Scientist: The target is molybdopterin-guanine dinucleotide biosynthesis protein B from Aquificota: MKVFQIVGYHNSGKTTLVEFLAEELKKRGYRVGYVKHDPKGKGITDKEGSDTHRVKPFTEKTALVSPGCLTLWWFKDFSLREVLKFFEDLDVVLVEGFKTERGFPKIAVGEIEDDLAGREEIIFRVRGGEDYKRVLEEVLKALKS

The starting design is an 86-residue minibinder: NKLNRKGRKRVPAEIEIHLEGAKGLEARTKNLVRMYREVDDPDEKEDVREFIEFFMAGVEAYQKVNDDVTEEMLQQWFDELREAMQ

A model of the two together, with the target as the first chain:
Amino acid sequence: MKVFQIVGYHNSGKTTLVEFLAEELKKRGYRVGYVKHDPKGKGITDKEGSDTHRVKPFTEKTALVSPGCLTLWWFKDFSLREVLKFFEDLDVVLVEGFKTERGFPKIAVGEIEDDLAGREEIIFRVRGGEDYKRVLEEVLKALKS
Amino acid sequence: NKLNRKGRKRVPAEIEIHLEGAKGLEARTKNLVRMYREVDDPDEKEDVREFIEFFMAGVEAYQKVNDDVTEEMLQQWFDELREAMQ
């Protein structure tokens, strides 16, 4: 399993790059995982106004049992490395944020955050959409090695 | 960012896991068995145990309303998980 961090300021285009990479990697047969740092708890993973969306903020654990699908929400503080252990069966994991983490190759989008840890681990700096294919080439190169 | 008792930076997190059918549940079972055996830190091992217990309860609920998981499959997966946690 290979891990790539995508780092940059809020609204720098991190998620747009992640979407591009995930789509292109999936097209090539890679099993892709995604981890996003949501320190302010603003992420919405179910339909706003749904039963799970209304109830799960007051729970430690929530399960949705559906035909052919089991969905589990577990609300706990984790390190990135603890979370990544759940993804070890995949080929590649794209990590958005976690700017204080070290030990993973980083793709920086836009300006480099003042408090970014592991700046020496930046393998590519994205300045705009014209860089996307070159980033993909670097990611694919790392995956084939 | 809060630090845990391991001194690592901690972030509030929501784990959301979508397990599609018997294959998804089996793959997760095998992943959790491996994960429990490989983790050495006692606190992290307890976190994995807690998740395994939550997962088992979810699989049990799933099996009651889905027919792609037999009682035999469920019992086999649970035996593997319990053995790992001994």

How does it sit on the target?

Colleague: It has no reliable placement. That, like every structure and binding outcome here, comes from computation rather than measurement.

Scientist: What does E14D/Y62T do, in the binder's strand and second helix?

Colleague: Neither original residue has a defined partner. Predicted binding is weaker, and with the placement still uncertain, contacts can't explain why.

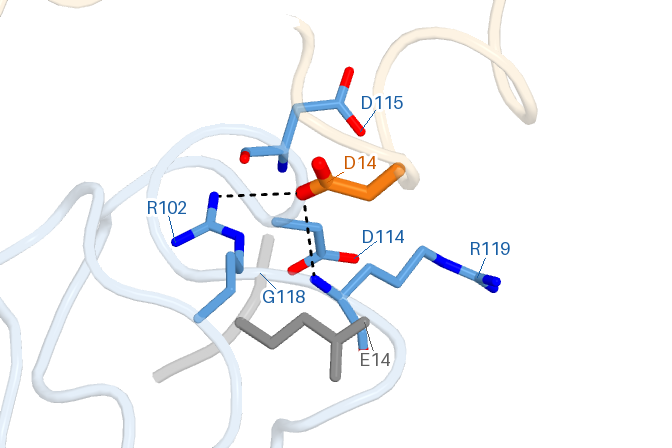
E14D near target Arg102, Asp114 and Arg119, with the old binder laid onto the new pose; the old side chain is gray, the new orange and target residues blue. These views use one predicted model apiece and draw its polar contacts as dashes; a bond that most other predictions lack is treated as absent in the text.

Scientist: And K9R, in the loop before the strand?

Colleague: Lys9 has no assignable contacts either. Computed binding is about the same, and the binder remains unsettled, so the starting design stays.

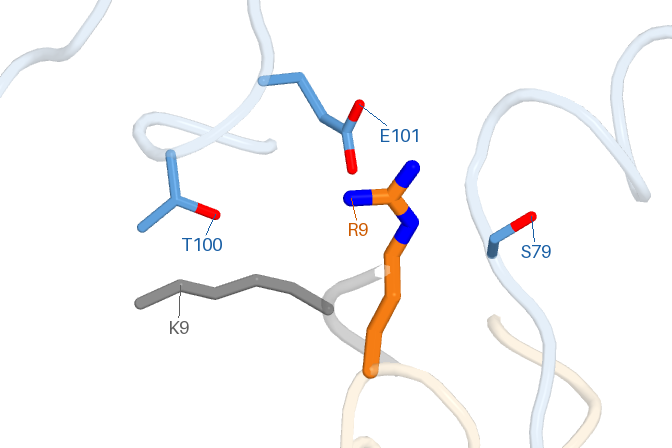
K9R near target Ser79, Thr100 and Glu101.

Scientist: What about R28K, in the first helix?

Colleague: Arg28 likewise lacks a defined partner. This mutant is predicted to bind far better and becomes the working design. The binder now docks, pairing its strand with target backbone. Lys28 forms a salt bridge with target Asp89 and hydrogen-bonds to the backbone of target Phe86. Arginine is positive too, so lysine's shorter, slimmer shape probably makes the difference.

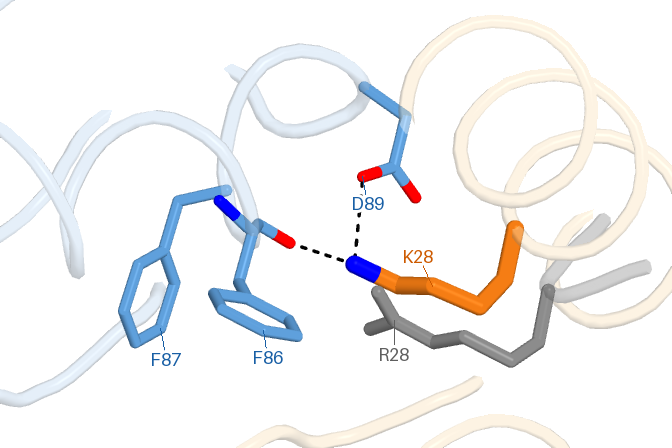
R28K beside target Phe86, Phe87 and Asp89.

Scientist: How does N4K/V11F/E16T compare?

Colleague: Loop residue Asn4 rests against target Glu82. On the strand, Val11 meets target His37 and Phe98, while Glu16 hydrogen-bonds to target Tyr34 and Trp73. The modelled interface deteriorates sharply. Lys4 has no lasting partner, Phe11 loses His37, and backbone bonds to target Tyr34, Lys36 and Asp38 disappear. Disturbed strand pairing is a likely cause, though no single change can be blamed.

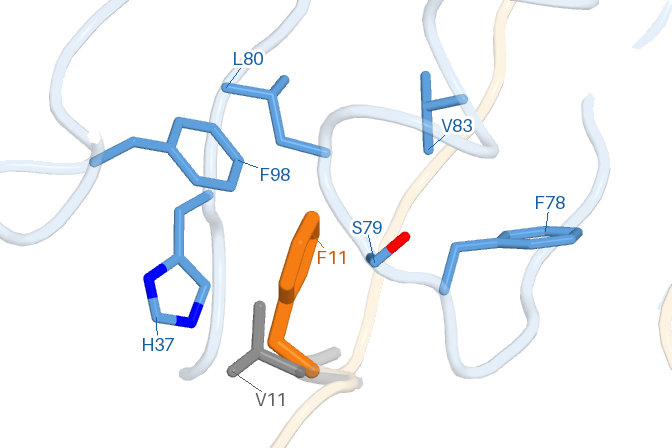
V11F among target His37, Phe78 and Phe98.

Scientist: And L32G, in the first helix?

Colleague: Leu32 only grazes target Phe86. Computed binding goes down steeply, and the placement becomes uncertain. Glycine probably loosens the helix and removes packing within the binder.

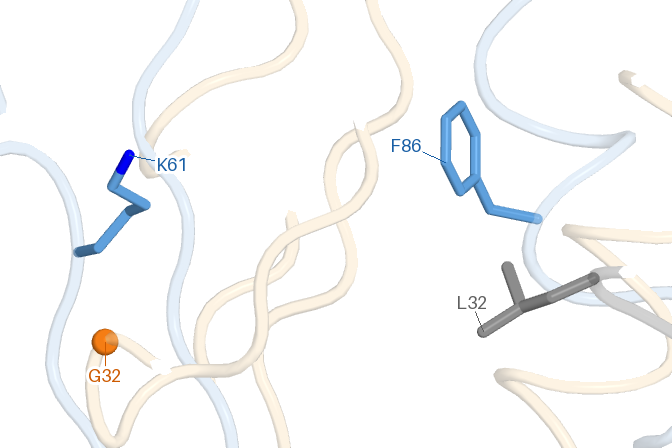
L32G laid onto the earlier pose, near target Lys61 and Phe86.

Scientist: What happens with K28M/N31L?

Colleague: Both helix residues contact target Asp89 and the Phe86 backbone. The predicted effect is strongly negative, leaving no dependable pose. Neither new side chain can donate a hydrogen bond, so the helix may lose its polar anchor.

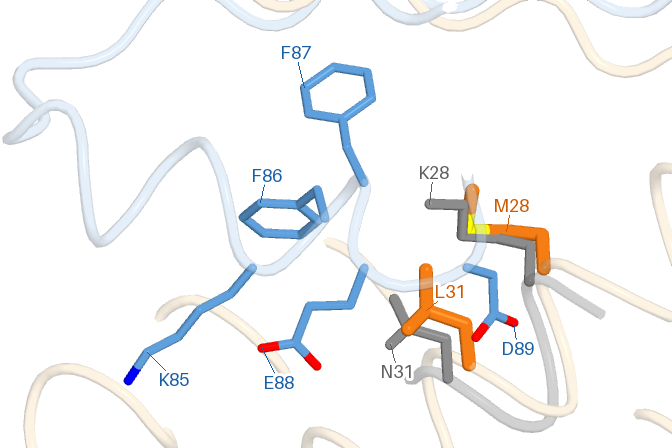
N31L and K28M beside target Phe86, Glu88 and Asp89.

Scientist: What about A13D/E14L/L19W, along the strand?

Colleague: These residues pair with the backbone of target Lys76, Lys36 and Leu70 respectively, and Glu14 also forms a salt bridge with target Lys56. Predicted binding is much weaker. Leu14 and Trp19 add hydrophobic contacts, but the Lys36 and Lys56 links vanish, and Asp13 sits near target Asp77. Lost bonds and charge repulsion may outweigh the extra packing.

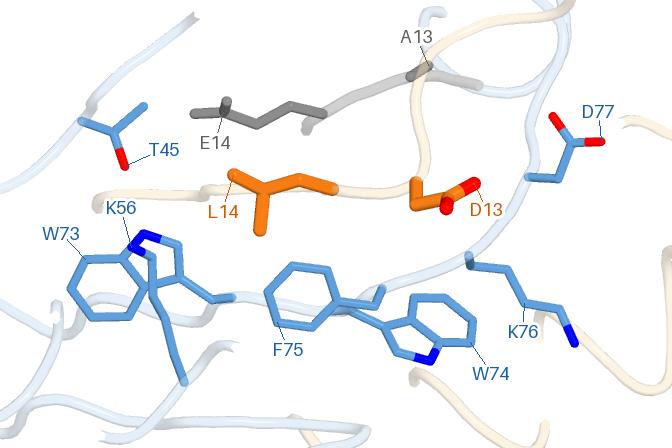
E14L and A13D near target Lys56, Trp73, Phe75 and Asp77.

Scientist: And K9F/G21S, in the loops flanking the strand?

Colleague: Lys9 brushes target Phe78 and Ser79, and Gly21 makes a backbone bond with target Gly68. The mutant is predicted to bind worse. Those contacts survive, and although binder Arg8 leaves target Arg81, the cause is unclear.

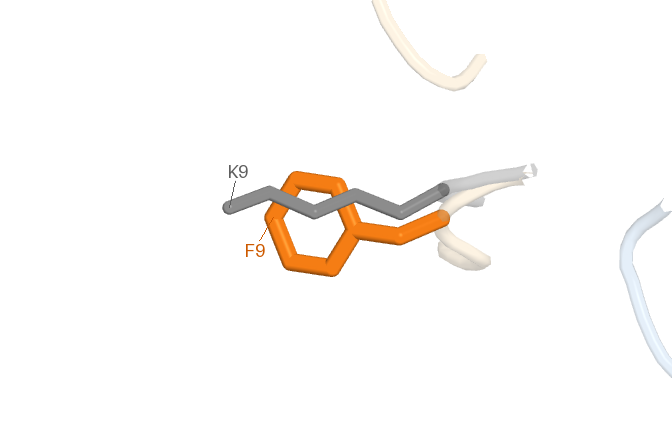
K9F, with no target residue close enough to draw.

Scientist: How does N4S/I17L/L32K fare?

Colleague: Asn4 touches target Glu82, Ile17 pairs with target Leu72 and leans on Phe87, and Leu32 skims target Phe86. Computed binding drops a long way. The binder docks differently, with Leu17 paired to target Leu70, Ser4 free and Lys32 just reaching target Asp89. Losing a strand-favoring isoleucine could contribute, as could another loss of Leu32.

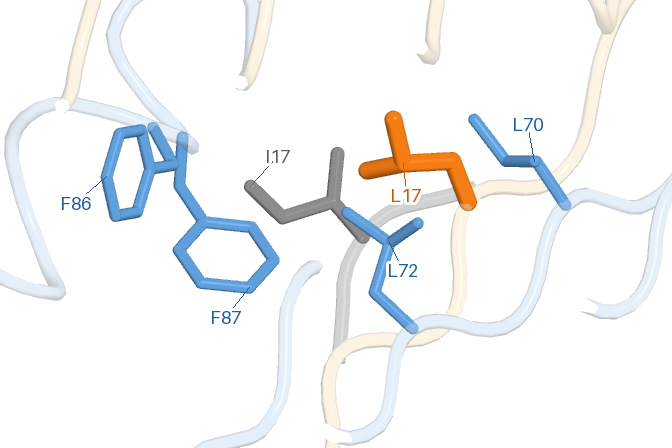
I17L among target Leu70, Leu72, Phe86 and Phe87.

Scientist: What does L3I/N31L do?

Colleague: Leu3, in the opening loop, has no regular partner, while Asn31 hydrogen-bonds to target Phe86 and Asp89. The modelled interface improves, and both changes join the working design. Ile3 stays free, Leu31 lies against target Phe86, Glu88 and Asp89, and binder Asp47 reaches target Phe78. Leucine's packing plausibly helps when Lys28 supplies the polar bonds, which points to K28M as the earlier problem.

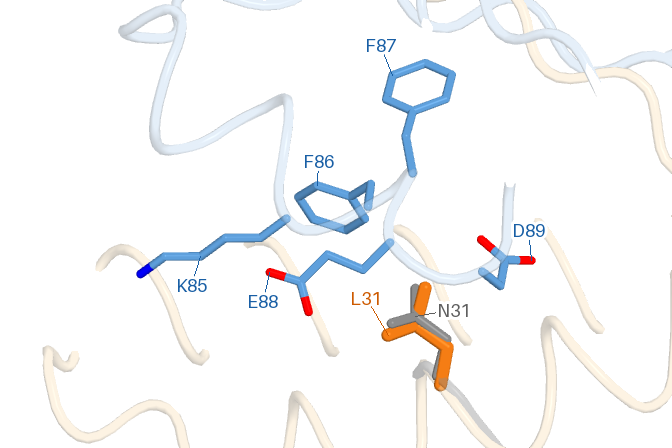
N31L beside target Phe86, Glu88 and Asp89.

Scientist: And K2R/E16R/A27K?

Colleague: Lys2 and Ala27 lightly touch target Asp77 and Asp89 respectively, and Glu16 bonds to target Tyr34 and Trp73. Predicted binding is weaker. Arg16 keeps the packing but loses both hydrogen bonds, and helix residue Lys27 approaches the positive target Arg31. Either could be costly.

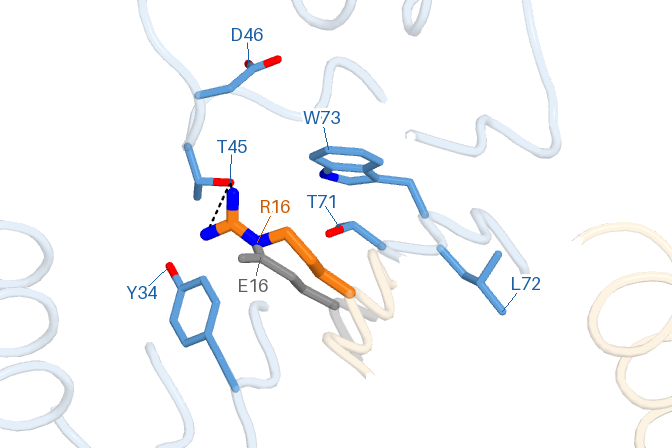
E16R near target Tyr34, Asp46 and Trp73.

Scientist: What does K9R do in this working design?

Colleague: Lys9 makes only glancing contact with target Phe78 and Ser79. The predicted effect is neutral, so lysine stays. Arginine is just as peripheral and carries the same charge, which probably explains it.

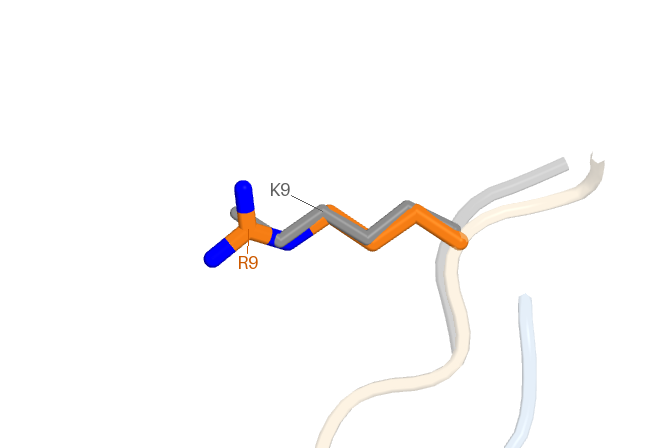
K9R, with no target residue within drawing distance.

Scientist: How about L31N/M35I/E83K?

Colleague: Leu31 covers target Phe86, Glu88 and Asp89, and Met35 meets target Lys85 and Phe86. Glu83, in the third helix, has no stable target contact. Computed binding goes down. Ile35 keeps its partners and Lys83 stays free, but Asn31 touches only Asp89, again suggesting that leucine's packing matters.

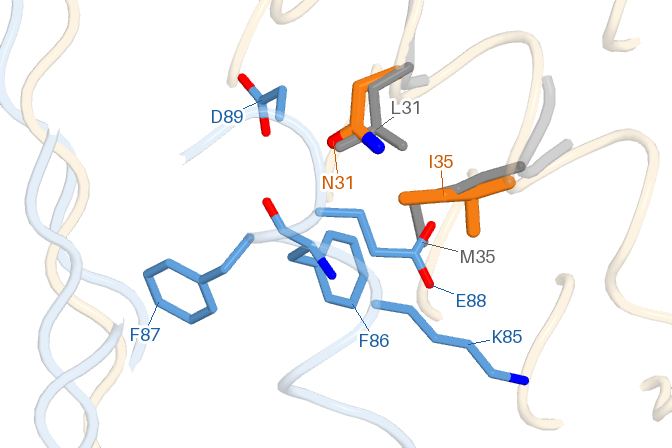
L31N and M35I beside target Lys85, Phe86 and Asp89.

Scientist: And the loop changes G21R/N66D?

Colleague: Gly21 and Asn66 both bond to the backbone of target Gly68, and Asn66 also to that of Ser66. This mutant is predicted to bind far worse and cannot be placed reliably. Arginine may crowd the turn, while aspartate cannot donate hydrogen bonds as asparagine does.

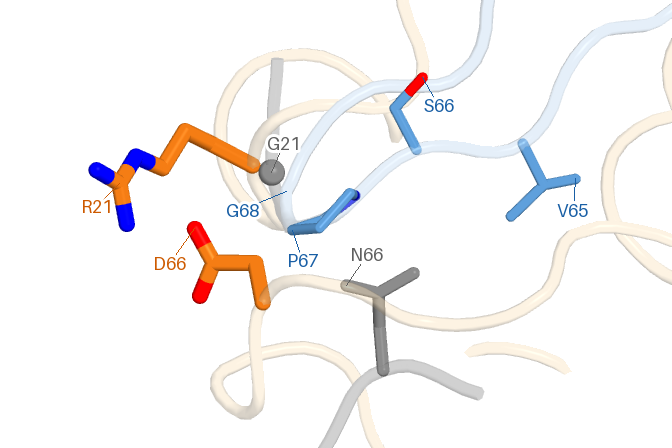
N66D and G21R laid onto the earlier pose, near target Ser66, Pro67 and Gly68.

Scientist: What about F51R, in the second helix?

Colleague: Phe51 nestles among target Leu72, Trp74 and Phe86. Predicted binding is far weaker, with no settled docking. That hydrophobic patch probably cannot accommodate a buried charge in place of the ring.

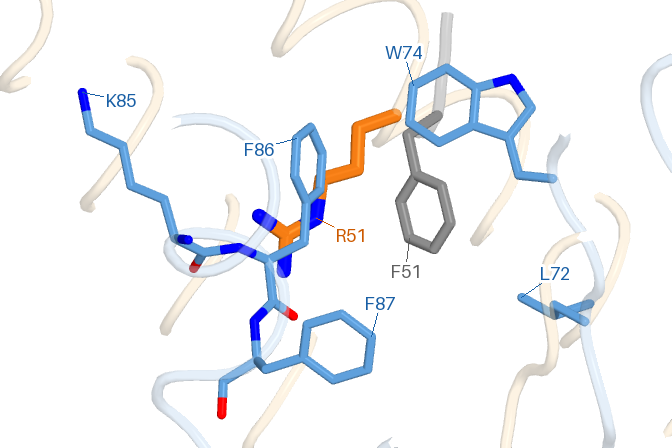
F51R laid onto the earlier pose, among target Leu72, Trp74 and Phe86.

Scientist: And N4S/K28M/F54M?

Colleague: Asn4 bonds to target Glu82, and Lys28 to target Phe86 and Asp89. Phe54, in the second helix, contacts target Lys61, Thr62, Leu72 and Trp73. The modelled interface deteriorates greatly. Ser4 disengages, Met28 merely brushes Phe86, Met54 trades Thr62 and Trp73 for Trp74, and some strand pairing goes. The lost salt bridge is a suspect, though not isolated here.

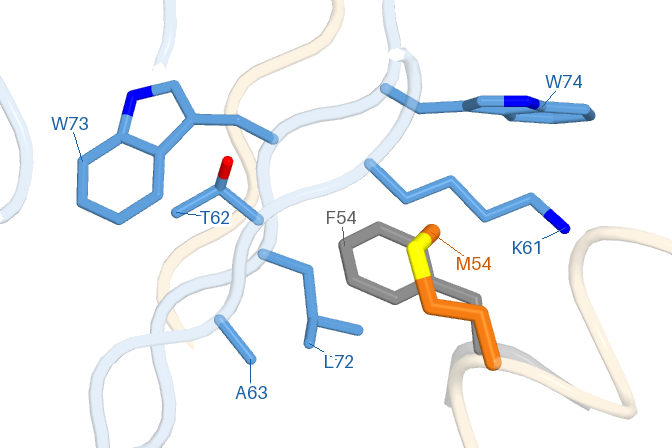
F54M among target Lys61, Thr62, Leu72, Trp73 and Trp74.

Scientist: What happens with K2N/E20Y/E83K?

Colleague: Lys2 skims target Asp77. Glu20, at the strand's end, hardly reaches target Gly68 and Cys69, and Glu83 has no steady partner. Predicted binding is stronger, and all three changes are kept. Tyr20 settles against Cys69, while Asn2 and Lys83 gain no contacts. Binder Pro12 also meets target Asp77, and binder Val65 meets target Val65. The tyrosine ring's broader surface is a plausible reason, but its share is uncertain.

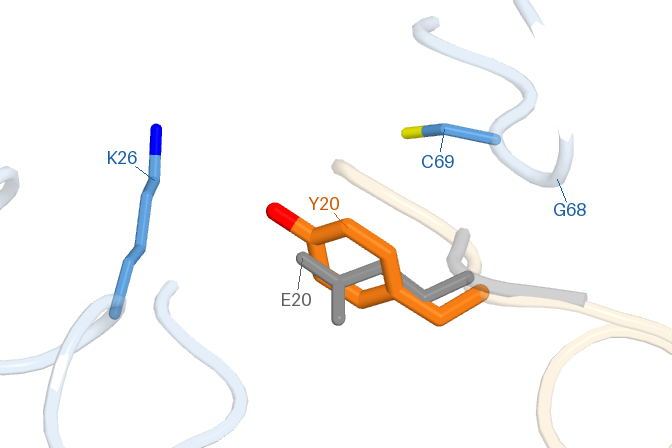
E20Y beside target Lys26, Gly68 and Cys69.

Scientist: Which design is best overall?

Colleague: The one carrying K2N/L3I/E20Y/R28K/N31L/E83K, which has a confidently modelled interface and is predicted to bind far better than the start: NNINRKGRKRVPAEIEIHLYGAKGLEAKTKLLVRMYREVDDPDEKEDVREFIEFFMAGVEAYQKVNDDVTEEMLQQWFDELRKAMQ

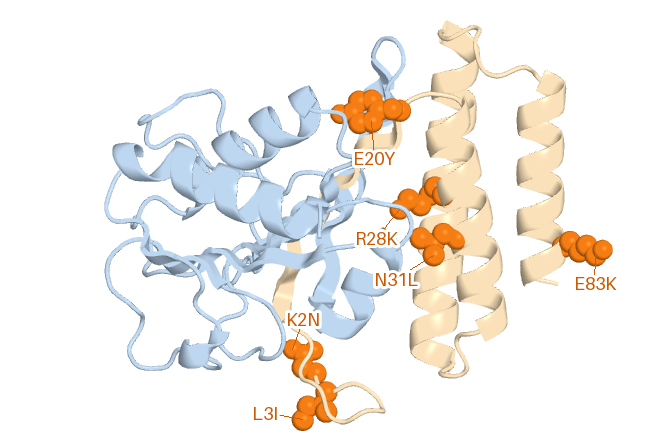
The final complex, with the target pale blue, the binder pale orange and side chains that differ from the start as orange spheres.

Scientist: So what does this target want from a binder?

Colleague: The predictions favor backbone pairing from binder Val11 through Gly21, with Ile15 and Ile17 against target Phe87 and Glu16 bonded to target Trp73. Beside that strand, aromatic Phe51 and Phe54 cover the hydrophobic surface around target Leu72. Gly21 and Asn66 hold the target's Gly68 loop, and Tyr20 appears to suit the adjoining Cys69.

In the first helix, the clearest preference is lysine at 28, facing target Asp89. Leucine seems favored at 31 provided that lysine remains, and Leu32 probably supports the fold.

The predictions argue against arginine at 51 and glycine at 32. Less certainly, since those changes come in groups, they also disfavor methionine at 28, like charges near target Asp77 or Arg31, and any extra packing that costs the strand its backbone hydrogen bonds.